Redesigning a nanobody against a response regulatory domain

The target is a bacterial response regulatory domain-containing protein.

Target sequence: MDAVVFTKSRQEYGMLSGILADESPGMRVSQGSMDGHYHLEHKYDIVVVGVDGAQGMELVCAYRERFGDALVIWITDDPYFAGVAIRTHIFDFIVRPLAESRFRETVRKLMAGKTDSWQRMPACWRGMEIDCL

Starting nanobody, numbered sequentially along the chain: QVQLVESGGGLVQAGGTLKLSCAASGSIASLVLVAWYRQAPGKQRELVASISRSGYTHYADSVKGRFTISKDNAENTLYLRMNSLKPEDTAVYYCKALRVTYRELLSYWGQGTQVTVSS

A model of the two together, with the target as the first chain:
Amino acid sequence: MDAVVFTKSRQEYGMLSGILADESPGMRVSQGSMDGHYHLEHKYDIVVVGVDGAQGMELVCAYRERFGDALVIWITDDPYFAGVAIRTHIFDFIVRPLAESRFRETVRKLMAGKTDSWQRMPACWRGMEIDCL
Amino acid sequence: QVQLVESGGGLVQAGGTLKLSCAASGSIASLVLVAWYRQAPGKQRELVASISRSGYTHYADSVKGRFTISKDNAENTLYLRMNSLKPEDTAVYYCKALRVTYRELLSYWGQGTQVTVSS
Repeated sequence: MDAVVFTKSRQEYGMLSGILADESPGMRVSQGSMDGHYHLEHKYDIVVVGVDGAQGMELVCAYRERFGDALVIWITDDPYFAGVAIRTHIFDFIVRPLAESRFRETVRKLMAGKTDSWQRMPACWRGMEIDCL
Repeated sequence: QVQLVESGGGLVQAGGTLKLSCAASGSIASLVLVAWYRQAPGKQRELVASISRSGYTHYADSVKGRFTISKDNAENTLYLRMNSLKPEDTAVYYCKALRVTYRELLSYWGQGTQVTVSS
């Protein structure tokens, strides 16, 4: 099982990759390139997008388009992307600030084969105006 | 390669309306995302609106309710209808397209069209 992590912070990469490795024995974790040349040849089982703003949204949309069965975890500073998260059927959507325990919970649910954790919340959560499924 | 050409910019009074067009040299039906960005002097380029391949739209909070993004797959054209324009909407507006291949994510940008909103 392999994962890729996209983040601008070396500290955040260390934390996210460490949690992935701790919770998933034998997981290979790679750091995604941030130079705007995203390589889509390799299928990752888990994609962590810790990139704020439109760049993060674009990457999520691209991976879900290319790999419809990839498990995407999206960490962003912008709660208004929740509608995109719902429409792209990602595994979990986390608005910053990010707590280690929150990410660890997500990884544990993912490794247990649980349904997407955020899909238990209505599409209207946090007062956002998005369609409820 | 996709070439993008914006048009429809200009000078308009506050409260006015403009419609921007972005003509693509190739099919936009297969693109994962097409979008409008803008860049005001001294500011970073920011997302204004996007529309996915399936037609799902997303708007920046600052333009929601005033701007409408649309596309015409048959004419390979992306549109931005801008109502209730404000001086802070003054910027160069850029069209962007995202193509997903089996190997990579490719980005294409237009050259931009100037929108100026006077008070």

All structures and effects on binding described here are computer predictions, not measurements.

What happens with Y56F and H58F? Both replacements are in the nanobody's CDR2, where Y56 rests on the target's G83, V84 and R87, and H58 on its Y80, F81 and V84.

Result: Predicted binding is essentially unchanged. F56 trades target G83 for T88, and F58 adds M57. This largely hydrophobic patch seems to accept rings without polar groups. The starting design remains the template, the best design so far, on which each mutant is built.

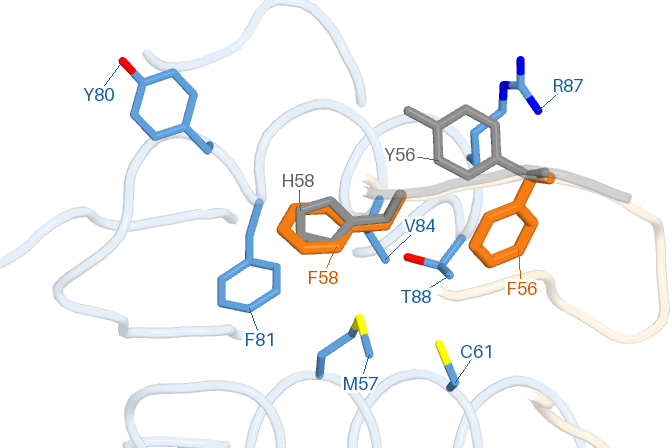
Y56F and H58F near target M57, Y80, F81, V84 and R87, with old side chains gray, new ones orange and target residues blue. The close-ups each come from a single predicted structure, whose polar contacts are dashed; the text goes by what most predictions agree on, which may be fewer bonds.

How do V100I and R103A fare in CDR3? V100 touches the target's A62, E65 and R66. R103 forms a salt bridge with target E41 and a backbone hydrogen bond with L40.

Result: The pair is predicted to impair binding. I100 loses E65, while A103 only grazes the target, with neither the salt bridge nor the backbone bond. A looser hold by CDR3 may be the cost.

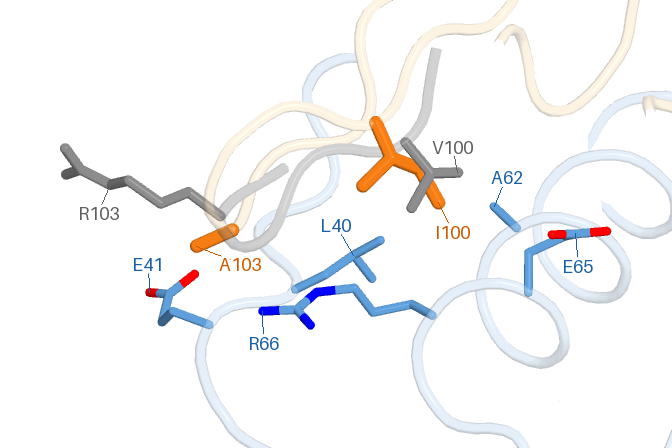
V100I and R103A with target L40, E41, A62, E65 and R66.

What about Y56D with V100F? These replace the ring lying on target G83, V84 and R87, and the valine against A62, E65 and R66.

Result: Predicted binding is greatly reduced, and the model finds no reliable placement for the nanobody. Aspartate may suit the surface around V84 poorly, or phenylalanine may crowd the valine's site.

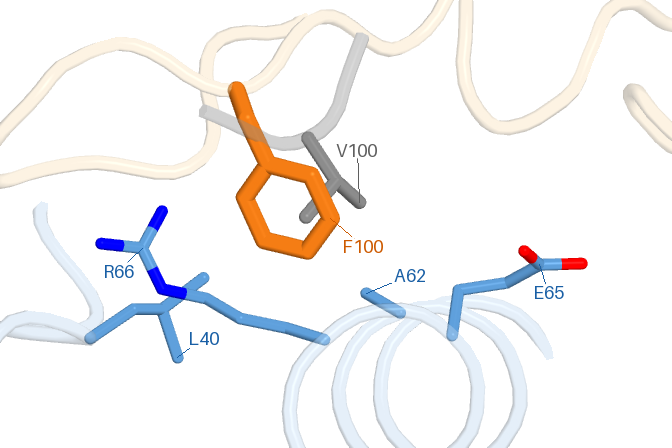
V100F with target L40, A62, E65 and R66.

And if Y56D comes with R103V? The ring on target V84 and R87 goes again, along with the arginine that holds L40 and E41.

Result: Here too predicted binding falls sharply, leaving no dependable complex to inspect. The shared aspartate is a suspect, though losing the salt bridge to target E41 could also contribute.

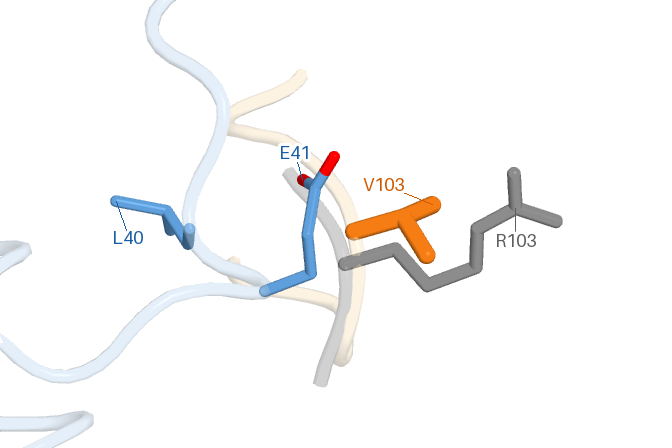
R103V with target L40 and E41.

What do Y56Q and R103K do at the same positions? Y56 covers target G83, V84 and R87, and R103 pairs with E41 and the backbone of L40.

Result: Predicted binding is reduced. Q56 touches only target R87. K103 keeps the backbone bond and still meets E41, but forms no salt bridge despite its charge. Nanobody L47 gains target F81, apparently too little to compensate.

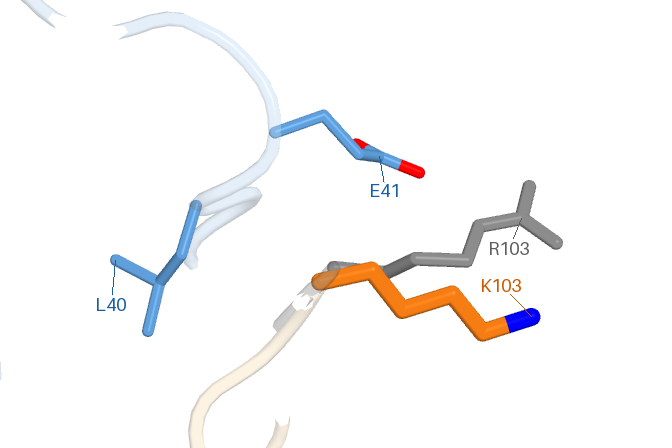
R103K with target L40 and E41.

How does the nanobody respond to R53I and L105E? R53, in CDR2, makes a salt bridge with target E65. L105, in CDR3, lies against target Y38 and A62 and hydrogen-bonds to Y38 backbone to backbone.

Result: These replacements are predicted to impair binding severely, and no credible pose emerges. One removes a charge pair and the other puts an acid into a hydrophobic contact near target E58, so either could be responsible.

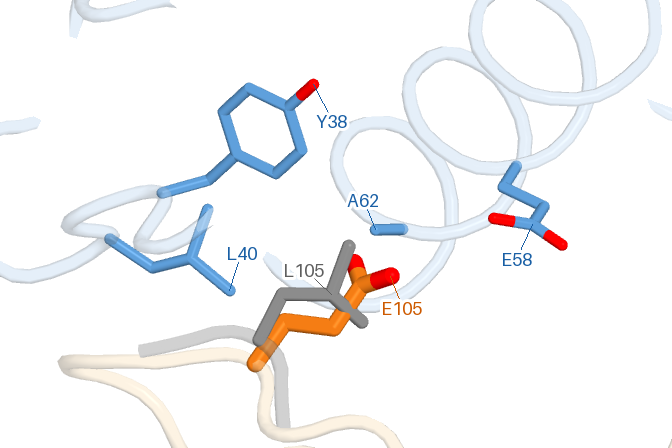
L105E with target Y38, L40, E58 and A62.

What comes of S52Q with Y56F? S52, in CDR2, has no lasting contact with the target, while Y56 sits on its G83, V84 and R87.

Result: Predicted binding is improved, and this mutant becomes the template. Q52 reaches target C61, and F56 keeps the tyrosine's contacts. In CDR3, E104 gains a hydrogen bond to target H37 as L105 loses its backbone bond to Y38. Glutamine's longer reach is a plausible explanation, although it is not tested alone.

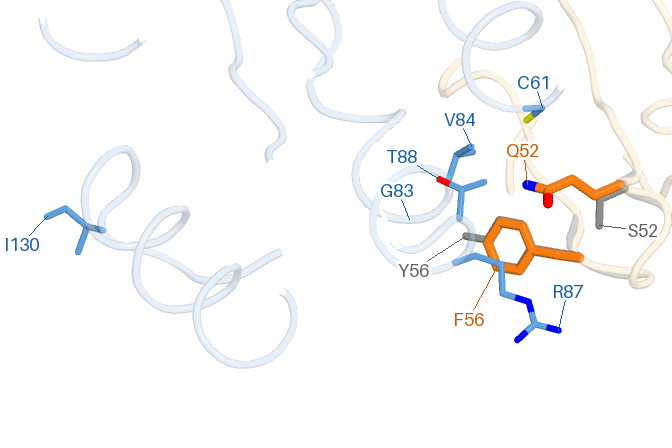
S52Q and Y56F with target C61, G83, V84, R87 and T88.

What is the effect of F56D and V100L? In this template, F56 contacts target G83, V84 and R87, and V100 contacts A62 and R66.

Result: The mutant is predicted to bind less well. D56 forms a salt bridge with target R87 but gives up G83 and V84, while L100 leaves A62 for L40 and E65. An exposed charge pair may be a poor exchange for nonpolar contact.

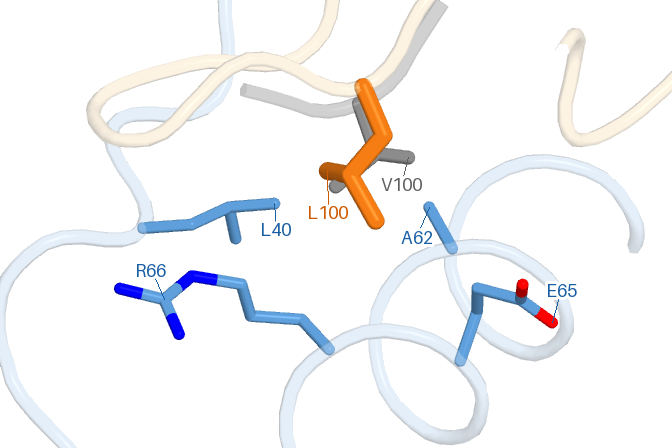
V100L with target L40, A62, E65 and R66.

Do L98N and E104W make a difference in CDR3? L98 leans on target E58, and E104 touches and hydrogen-bonds to target H37.

Result: Predicted binding stays about the same, and the template is kept. N98 still meets E58, which nanobody L33 and L105 now touch too. W104 loses the hydrogen bond but lies across target G36 and H37. Both sites may be tolerant, or the effects may cancel.

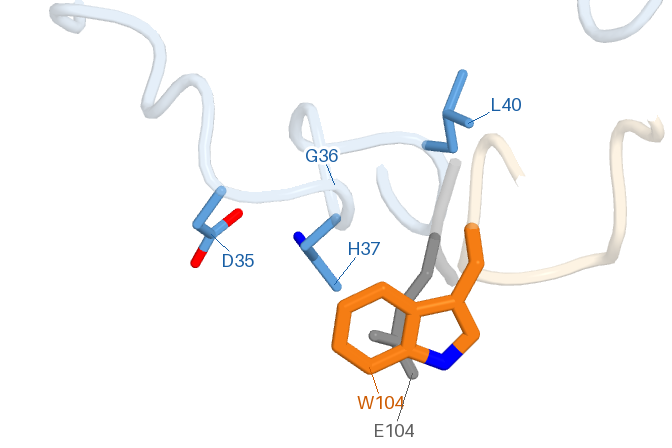
E104W with target D35, G36, H37 and L40.

What follows from V34M and R103G? V34, in CDR1, makes no steady contact with the target, whereas R103 has its salt bridge to E41.

Result: The combination is predicted to impair binding. M34 also stays off the target, and G103 exchanges the salt bridge for a backbone bond with L40. Nanobody V32 loses target C61, and E104 loses its bond to H37. The larger methionine might disturb the neighbouring loops, but its effect cannot be separated from the glycine's.

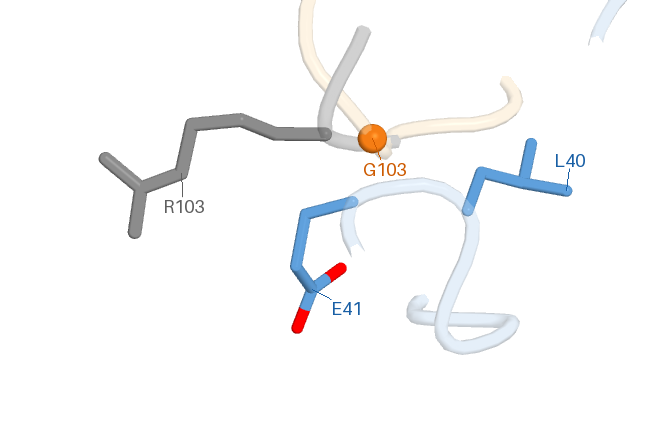
R103G with target L40 and E41.

How about F56V with H58F? F56 lies over target G83, V84 and R87, and H58 meets Y80, F81 and V84.

Result: These replacements are predicted to improve binding, and both enter the template. V56 touches only target R87, while F58 keeps the histidine's partners and adds M57. Nanobody Q52 gains a hydrogen bond to target T88, though E104 loses its bond to H37. Since H58F changed little alongside F56 earlier, the smaller valine may be letting CDR2 settle differently.

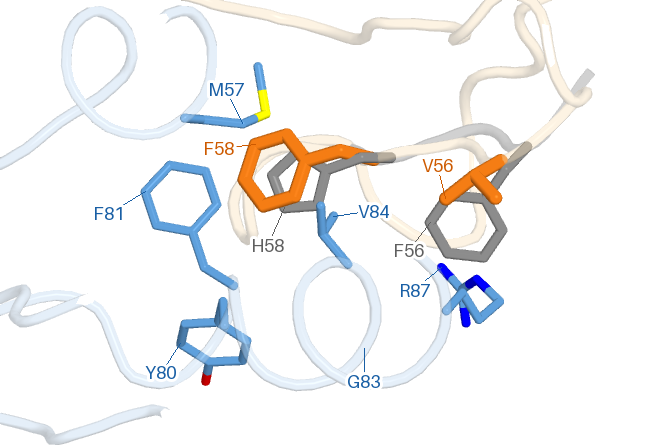
F56V and H58F with target M57, Y80, F81, V84 and R87.

What does R103G do when paired with S107G? R103 now rests on target E41 without a salt bridge, and S107, also in CDR3, has no regular target contact.

Result: Predicted binding is improved, making this the new template. G103 bonds to the backbone of target L40, and G107 stays clear. Nanobody V32 moves from target C61 and E65 to A62, L33 takes over M57 from L47, and R53 lies closer against E65. The glycines may help the loop fit. The contrast with the earlier R103G mutant could reflect the different partner replacement, or that no salt bridge remained to lose.

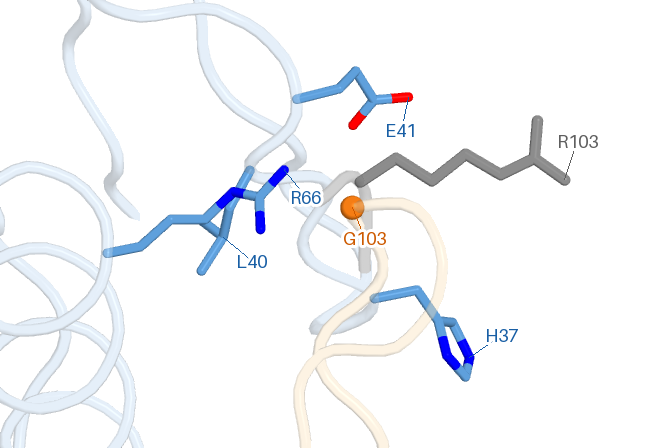
R103G with target H37, L40, E41 and R66.

Where do V56R and F58Y lead? V56 touches target R87, and F58 sits on Y80, F81 and V84.

Result: Predicted binding drops steeply, with no trustworthy arrangement of the two proteins. R56 would place a positive charge beside target R87, and Y58 would bring a hydroxyl to a hydrophobic patch. Repulsion is a plausible cause, but unconfirmed.

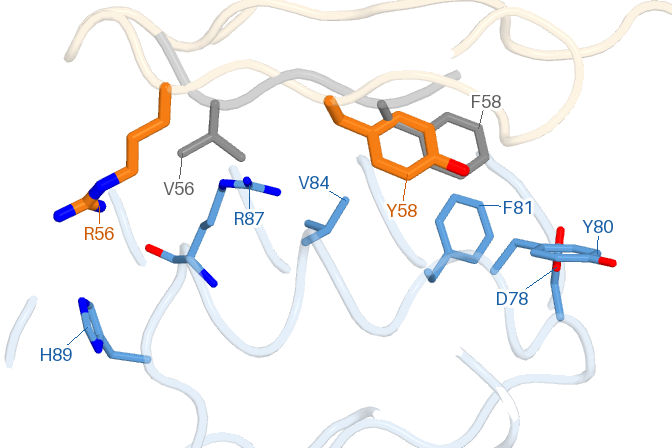
V56R and F58Y with target D78, Y80, F81, V84 and R87.

What happens with R53Y and L105R? R53 is salt-bridged to target E65. L105 nestles among target Y38, L59 and A62, its backbone again bonded to Y38.

Result: The pair is predicted to impair binding heavily, and the model cannot settle on a pose. As with R53I and L105E, a salt bridge disappears and a charge enters a nonpolar site. Which matters more remains open.

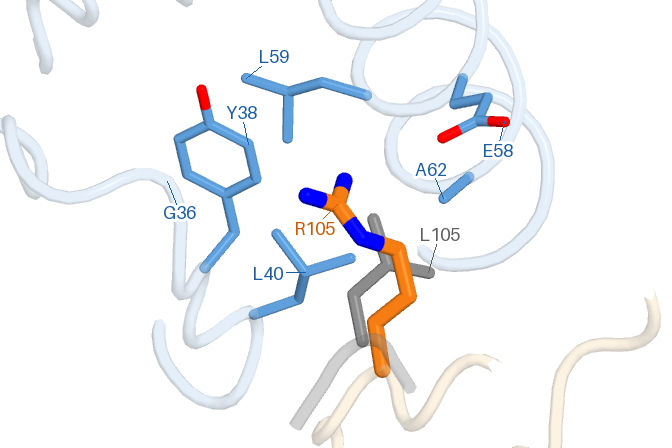
L105R with target Y38, L40, E58, L59 and A62.

How do V56D and F58L compare with the template? The valine meets target R87, and the phenylalanine covers Y80, F81 and V84.

Result: Predicted binding is much reduced. D56 again makes a salt bridge with target R87, L58 gains M57 but loses Y80, and nanobody Q52 no longer bonds to T88. Leucine may cover the aromatic patch less well, and every mutant carrying D56 has fared worse, with or without a modelled salt bridge.

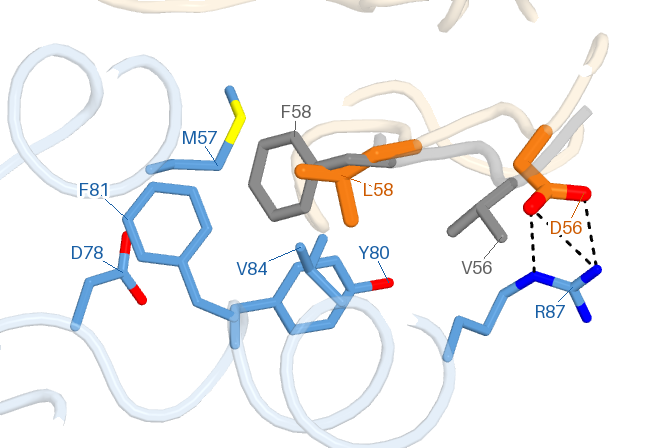
V56D and F58L with target M57, Y80, F81, V84 and R87.

What about Q52T and Y102R? Q52 touches target C61 and hydrogen-bonds to T88, while Y102, in CDR3, has no persistent contact in this template.

Result: There is little change in predicted binding, so the template stands. T52 keeps target C61 and bonds to E65 instead of T88, and R102 remains uninvolved. Nanobody V32, L33 and R53 gain contacts around target E58 and E65, while F58 loses Y80. These exchanges may roughly balance.

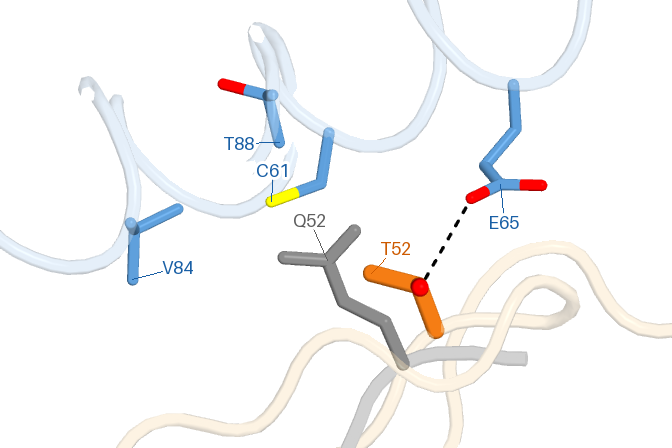
Q52T with target C61, E65, V84 and T88.

What is the effect of S50L and K96I? S50, in CDR2, only brushes target M57, and K96, in CDR3, forms a salt bridge with target E58.

Result: Predicted binding is far weaker, and no convincing complex forms. Removing the lysine could leave target E58 covered without a countercharge, and leucine may not fit where serine did.

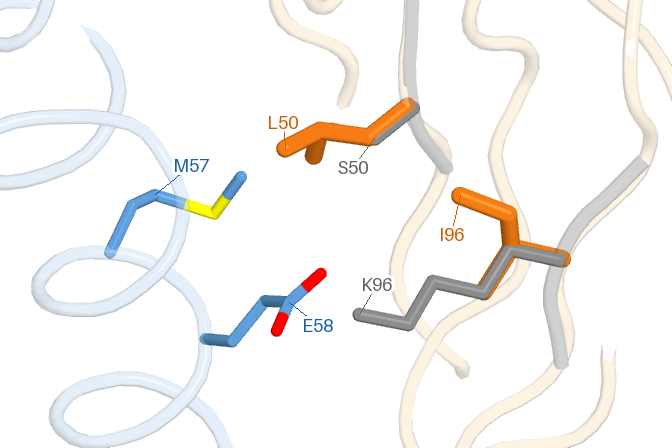
S50L and K96I with target M57 and E58.

The best design overall carries S52Q, Y56V, H58F, R103G and S107G. It is predicted to bind far better than the start, with a confidently modelled interface.

Final sequence: QVQLVESGGGLVQAGGTLKLSCAASGSIASLVLVAWYRQAPGKQRELVASIQRSGVTFYADSVKGRFTISKDNAENTLYLRMNSLKPEDTAVYYCKALRVTYGELLGYWGQGTQVTVSS

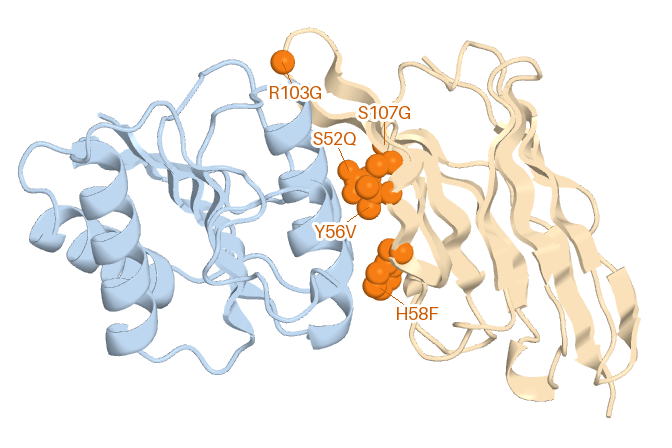
The final complex, with the target pale blue, the nanobody pale orange and side chains that differ from the start as orange spheres.

What does this target want from a binder? Because the replacements came in pairs, the lessons for single positions are inferences. The predictions favor positive partners for the acids on the target's central helix: nanobody K96 for E58, backed by a hydrogen bond from Y37, and R53 for E65. They favor hydrophobic side chains on either side, with F58 on target Y80, F81 and V84, and L105 among Y38, L59 and A62.

At nanobody position 52, they favor a neutral polar residue, glutamine or threonine, that touches target C61 and makes a hydrogen bond. Position 56 does best as valine alongside F58. In CDR3, the best design keeps V100 and uses glycines at 103 and 107, with backbone bonds to target L40 and Y38, while positions 98, 102 and 104 appear more forgiving.

The predictions argue against charge at nanobody positions 56 and 105, extra bulk at 100, and giving up R53 or K96. They also caution against trusting a new salt bridge for its own sake, since the one to target R87 appears only in mutants predicted to bind worse.